# Editing a minibinder against a DUF4166 domain-containing protein

A phenylalanine on a loop, with its broad nonpolar ring, was the most distinctive residue of a site that also included positively charged arginines. The target was a DUF4166 domain-containing protein from unclassified Candidatus Rokubacteria, and the starting design was a helical minibinder of 64 residues.

Target: MLSVIGGWHALARRFRSDDDIDGERFRFRSAGIGWGPFPVNYGNVIFATVGRRGLALSVFLPFRFMHPPLVIPWPAVERCEAVRVFWRRQVAVYVTGFRPRRLLFGGALGRAILATWTEARGRA

Starting binder: SDEELVRQIIEEAKDYTDDEVHGAIEVLLKMGTDIPVVREALIQLLAMGGVTPELVARVEKALA

Backbone model:
Amino acid sequence: MLSVIGGWHALARRFRSDDDIDGERFRFRSAGIGWGPFPVNYGNVIFATVGRRGLALSVFLPFRFMHPPLVIPWPAVERCEAVRVFWRRQVAVYVTGFRPRRLLFGGALGRAILATWTEARGRA
Amino acid sequence: SDEELVRQIIEEAKDYTDDEVHGAIEVLLKMGTDIPVVREALIQLLAMGGVTPELVARVEKALA
């Protein structure tokens, strides 16, 4: 419980934002936050927007006030890569200054993050 | 409120992908089927189609 709140709160100190960003919207998705193969999972409660500026994240559940919305700009993402966690294919997102923790996203959301971050690097 | 959030799901569900419908169902089951608006939303989401037989069975059991 506390490690889940701590990971989100660490990101929120830097990236808390109520801004809407333009991009592709994803609802009721899952994410992992934590170390190595044993992240704390947010099952089906993640809303995300993947856009030119970065990755917007929010949580649906009633304790939203403890999980403020985030906008992580692509310059703050030092690396995105496809990884395998057990049997699942996921995209690992490494935020500058957040190591050794990482974010994990599966499915269409993970693919969109990797593609868009890669494009943002090409523009830089 | 929880009721407001559930009614927003009902209103927006026509634009959901199959994955989003499945995720919404999982959240609604966690909220509890004793809540009338949750029952309404589950019935509506099942009616849209595209839900796996396994998840349909779980919802029908929860609504029984």

All complexes were modeled, so every binding outcome was a prediction, not a measurement. Each candidate was made by editing the incumbent, the best binder so far.

## 1. I9L and Y16F

Predicted binding was weaker with I9L in helix 1 and Y16F in the following loop. One edit moved a side-chain branch and the other removed a hydroxyl. Neither this candidate nor the starting design could be placed reliably on the target, so contacts offered no explanation.

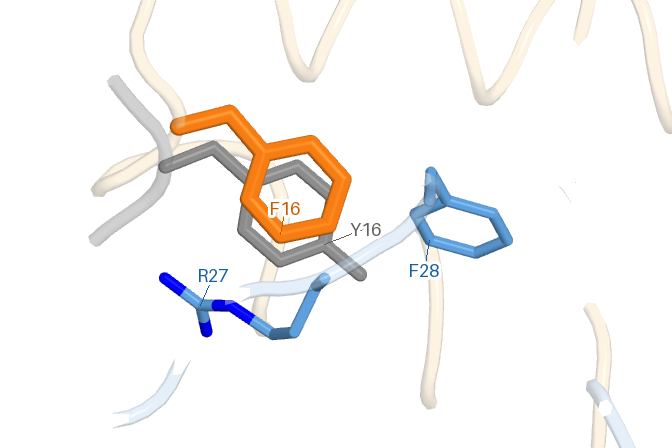
Y16F near target R27 and F28, with the old side chain gray, the new one orange and target residues blue. Dashes in these pictures mark polar contacts in a single prediction; some don't hold up in repeat predictions, and the text doesn't count them.

## 2. L5I and E20Q

L5I in helix 1 and E20Q in helix 2 were together predicted to diminish binding. They reshaped a nonpolar side chain and removed a negative charge, but with the pose still uncertain, neither could be blamed.

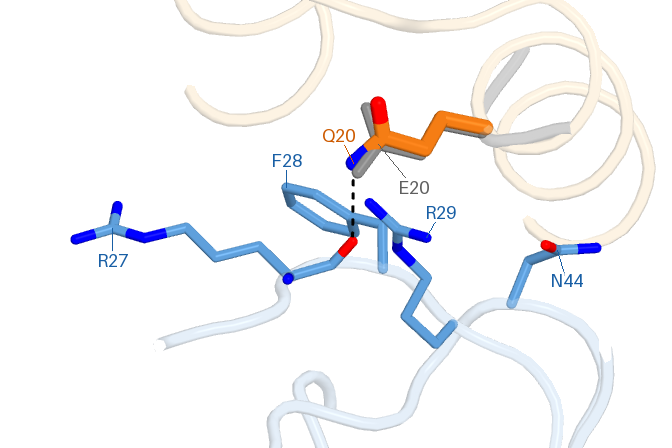
E20Q near target R27, F28, R29 and N44, with the old binder laid onto the new pose.

## 3. E12Q and E20K

With E12Q in helix 1 and E20K in helix 2, predicted binding was reduced. Trading two acids for an amide and a base may have suited the target's arginines poorly, although no dependable pose supported that inference.

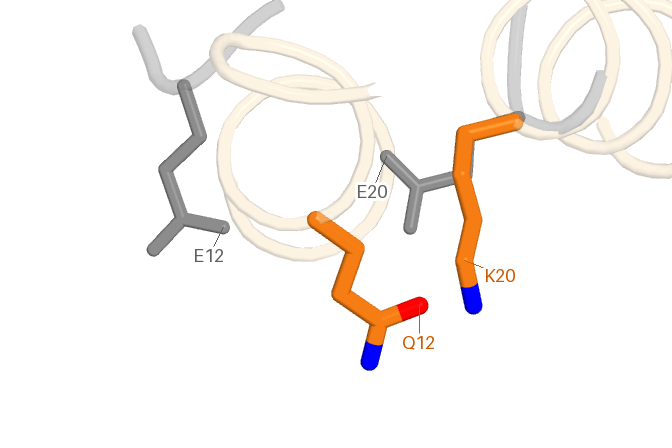
E20K and E12Q, with the old binder laid onto the new pose and no target residue close enough to draw.

## 4. T17D and G23K

The pairing of T17D, in the loop before helix 2, with G23K, within that helix, was predicted to be damaging. Both added charge, but the docking remained too doubtful to interpret. The starting design was still the incumbent.

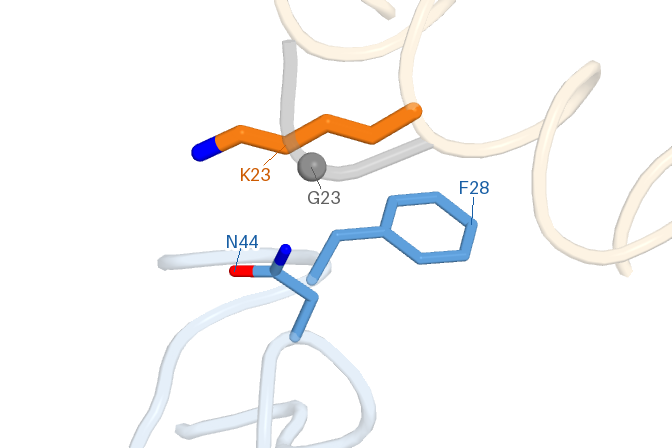
G23K beside target F28 and N44.

## 5. E20D and L55M

E20D in helix 2 and L55M in helix 4 made predicted binding far stronger. A credible pose emerged, in which binder D20 formed salt bridges with target R27 and R29, rested against R27 and hydrogen-bonded to its backbone. Binder M55 made no lasting contact with the target.

Aspartate carries glutamate's charge on a chain one carbon shorter, which plausibly placed the carboxylate within reach of both arginines and the backbone. This comparison alone could not separate the edits, and both entered the new incumbent.

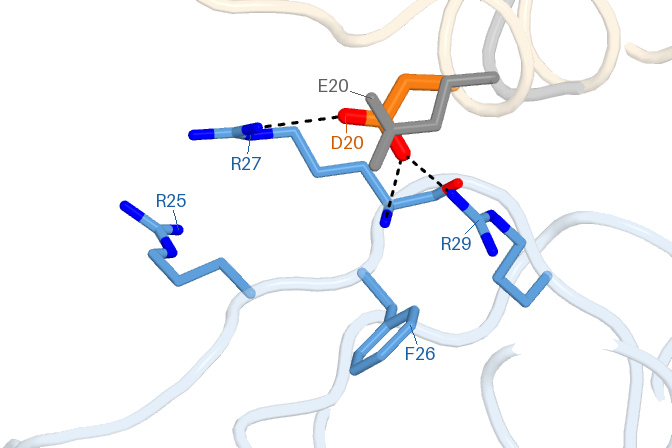
E20D among target R25, F26, R27 and R29.

## 6. Q8E

Q8E in helix 1 left predicted binding essentially unchanged. The glutamine had leaned on target L61, while the glutamate touched both F60 and L61. These nonpolar partners offered nothing to pair with the new charge, which may explain the lack of benefit. The incumbent kept Q8.

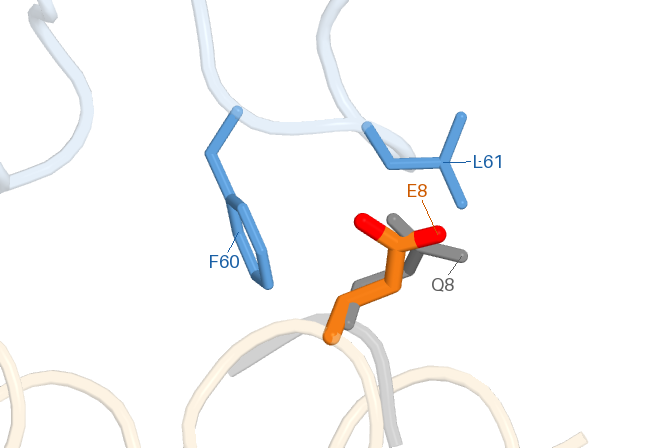
Q8E next to target F60 and L61.

## 7. D15E and I35M

Together, D15E in helix 1 and I35M in a loop were predicted to boost binding. Binder D15 had only grazed target R27, whereas the longer E15 formed a salt bridge with it. Binder position 35 had no persistent target contact before or after. Extra reach was a reasonable explanation, though the pairing left the credit unsettled. Both edits were carried forward.

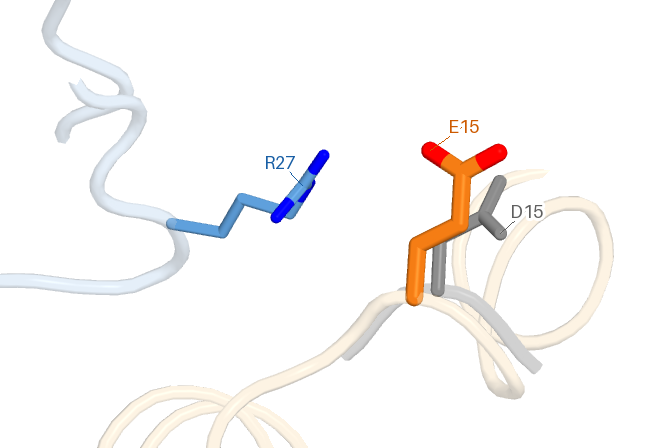
D15E beside target R27.

## 8. D20E

Restoring glutamate in helix 2 through D20E was predicted to be severely damaging. The aspartate had bridged target R27 and R29 and bonded to the R27 backbone; with glutamate, the binder had no reliable placement. Since binder M55 was still present, this reversal pointed to D20 as necessary for the gain in candidate 5. Length evidently mattered even when charge was preserved. D20 stayed.

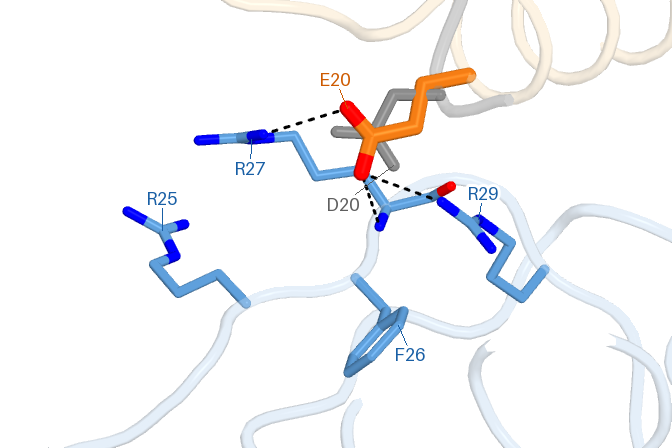
D20E among target R25, F26, R27 and R29.

## 9. G23N

Predicted binding was much weaker after G23N in helix 2. Glycine had lightly brushed target F28 and N44, while asparagine pressed against F28 and hydrogen-bonded to its backbone. Elsewhere, however, binder T17 lost its hydrogen bond to target R29, binder E26 left target N44, and binder V27 left target F60. Adding a side chain probably hindered the helix's close approach, costing more than the new bond supplied. Glycine was retained.

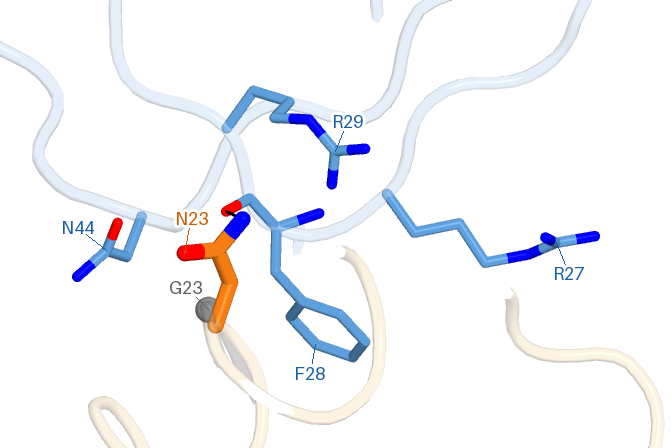
G23N with target R27, F28, R29 and N44.

## 10. E15W

E15W in helix 1 was predicted to be tolerated, with binding about level. The salt bridge to target R27 gave way to a glancing contact from tryptophan. That suggested the bridge was dispensable, and cautioned against crediting it alone for candidate 7. The incumbent stood.

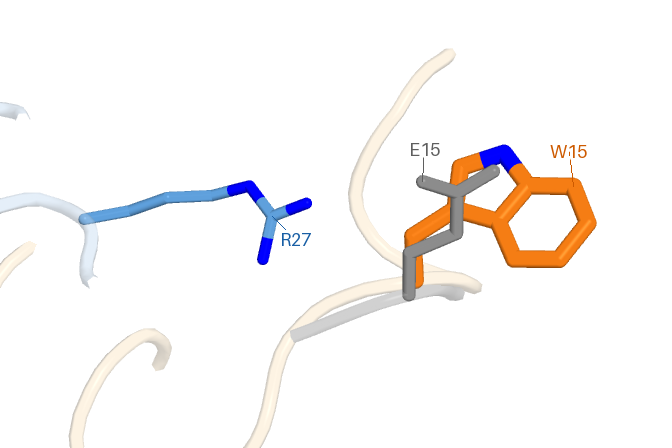
E15W beside target R27.

## 11. I9W

I9W in helix 1 sharply reduced predicted binding. Isoleucine had nestled against target F28 and F60, and the tryptophan variant could not be docked with confidence. Its double ring was probably too large for that space, despite being hydrophobic. The edit was dropped.

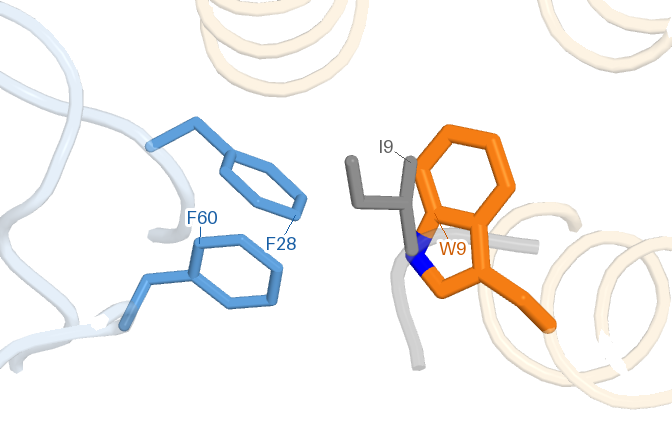
I9W near target F28 and F60, with the variant laid onto the earlier design's pose.

## 12. Q8A and V27K

Combining Q8A in helix 1 with V27K in helix 2 was predicted to diminish binding greatly. Binder Q8 had only skimmed target F60, whereas binder V27 had sat against target N44 and F60. No trustworthy pose remained. Placing a lysine charge in largely nonpolar surroundings seemed the likelier cause, but it was not tested alone. Neither edit was kept.

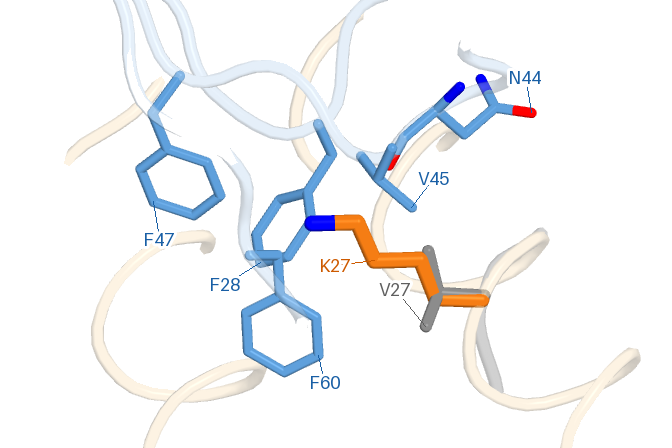
V27K among target F28, N44, V45, F47 and F60, with the variant laid onto the earlier design's pose.

## 13. L5E and A24L

With L5E in helix 1 and A24L in helix 2, predicted binding was far weaker. Binder L5 had contacted target F60 and L61, and binder A24 had lain against target F28; afterward, the pose was uncertain. Either charge beside nonpolar groups or crowding against a ring could have been responsible. The incumbent was unchanged.

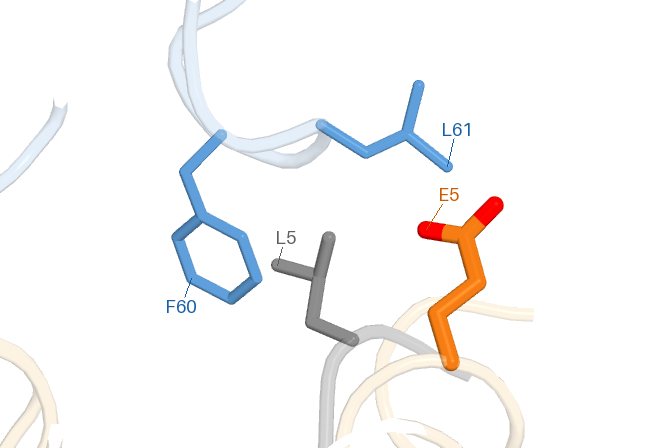
L5E next to target F60 and L61.

## 14. D2Q

Predicted binding was effectively unchanged by D2Q, near the start of helix 1. Neither side chain engaged the target consistently, so removing this charge apparently mattered little. The edit was not adopted.

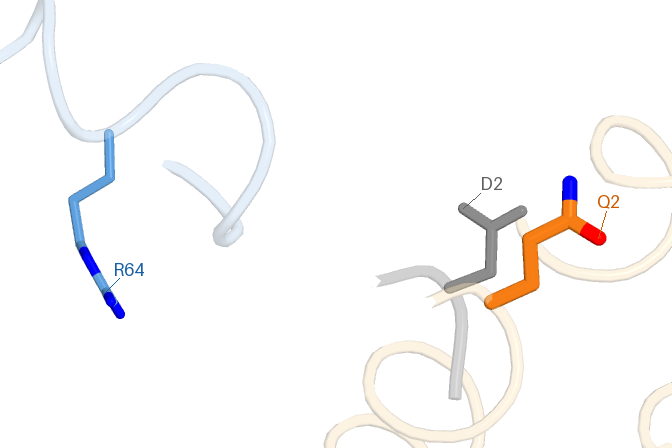
D2Q shown with target R64.

## 15. V38P

V38P in helix 3 was predicted to be advantageous. Neither valine nor proline made sustained contact with the target, yet the pose shifted. Binder I9 exchanged its contact with target F28 for one with target P62, binder E12 gained a salt bridge to target R64, and binder D20 settled against target F28. The bridge from binder E15 to target R27 was lost, as was the hydrogen bond from binder T17 to target R29.

Proline restricts the backbone and may have adjusted how the helices sat, although the contacts did not reveal how. This candidate became the incumbent.

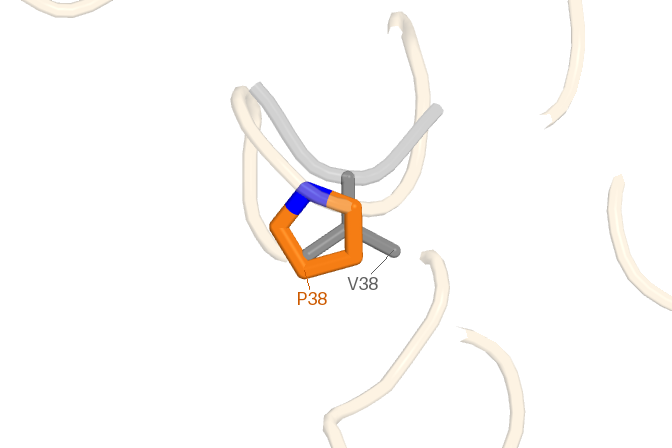
V38P, with the old binder laid onto the new pose and no target residue close enough to draw.

## 16. E12W

Predicted binding was greatly reduced by E12W in helix 1. Glutamate had paired with target R64, and with tryptophan the binder lacked a convincing pose. Loss of the charge pair, added bulk or both could have accounted for this. E12 was retained.

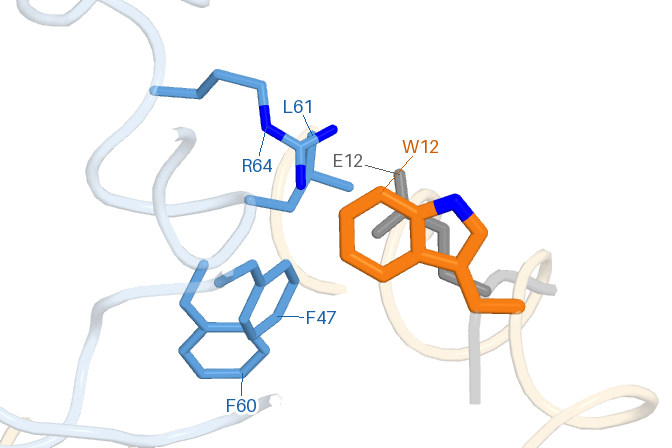
E12W near target F47, F60, L61 and R64, with the variant laid onto the earlier design's pose.

## 17. E15D

The reversal E15D in helix 1 left predicted binding about the same. In the shifted pose, glutamate merely brushed target R25 and R27, and aspartate likewise grazed R27. With no salt bridge left to lose, length seemed unimportant here. The incumbent kept E15.

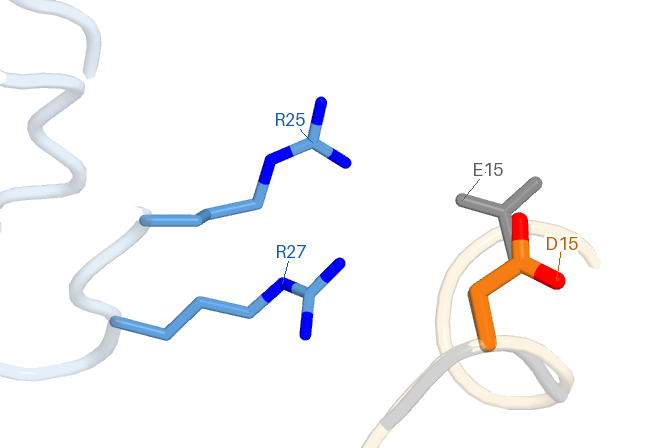
E15D beside target R25 and R27.

## 18. L5I and Y16I

L5I in helix 1 and Y16I in the adjoining loop were predicted to be highly damaging. Binder L5 had rested on target L61, and binder Y16 on target R27 and F28; the variant could not be positioned reliably. Isoleucine lacks the flat face that tyrosine can offer arginine and phenylalanine, but altered branching at binder position 5 might also have hurt. Both edits were discarded.

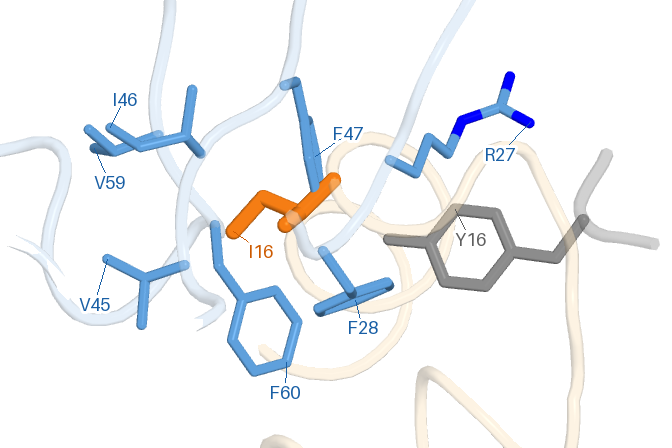
Y16I near target R27, F28, F47 and F60, with the variant laid onto the earlier design's pose.

## 19. E15D and K30M

E15D in helix 1 with K30M in helix 2 made predicted binding much weaker. Binder position 15 went from grazing target R25 and R27 to making a backbone hydrogen bond with R27. Binder M30 met target F63, where lysine had made no stable contact.

The pose shifted: binder L5 gained contact with target F60, and binder T17 and D20 regained hydrogen bonds to target R29 and the R27 backbone, respectively. Meanwhile, binder I9, E12 and D20 lost their respective contacts with target P62, R64 and F28. Because E15D alone had been tolerated, K30M was implicated, at least in this combination, perhaps by drawing the binder out of its better pose. Neither edit was kept.

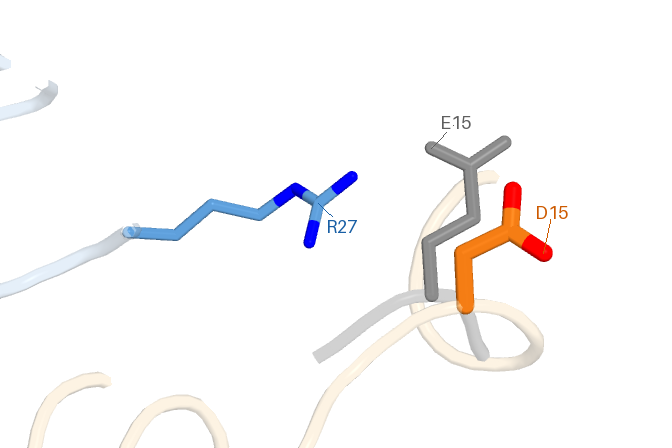
E15D near target R27, with the old binder laid onto the new pose.

## The final design

Candidate 15 was the best overall, carrying D15E, E20D, I35M, V38P and L55M. Its interface was modeled with confidence, and its predicted binding was far stronger than that of the starting design.

Final binder: SDEELVRQIIEEAKEYTDDDVHGAIEVLLKMGTDMPVPREALIQLLAMGGVTPEMVARVEKALA

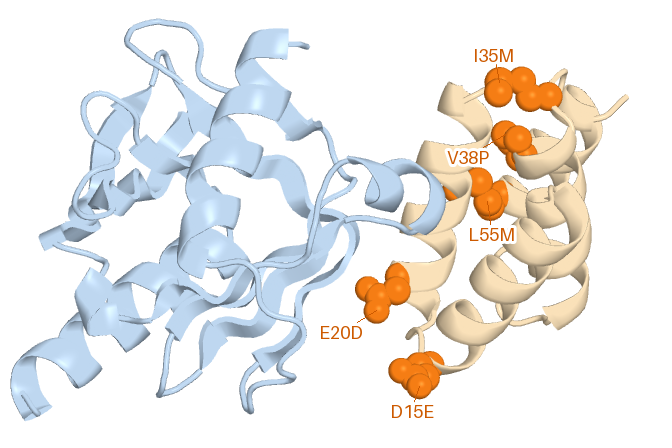
The final complex, with the target pale blue, the binder pale orange and side chains that differ from the start as orange spheres.

## What this target wanted from a binder

The predictions favored a nonpolar center, with binder L5, I9, V27, L28 and M31 covering the target's F60–F63 stretch, helped by binder Q8. Target F28 was met by the binder's aromatic Y16, small A24 and compact V27. Of these positions, only 8 and 9 were edited alone, so the other preferences were less certain.

Acidic side chains complemented the target's arginines. The clearest preference was for a short aspartate at binder position 20, facing target R27, with glutamate also favored at binder position 12, facing target R64. Glycine suited binder position 23, and proline at 38 helped indirectly, while positions 2, 8 and 15 tolerated the single edits tried.

The predictions disfavored lengthening binder D20 or adding bulk at positions 9, 12 and 23. Paired edits also cautioned against charge at 5 or 27, leucine at 24, isoleucine at 16 and methionine at 30. A new local contact did not ensure stronger predicted binding when contacts elsewhere were lost.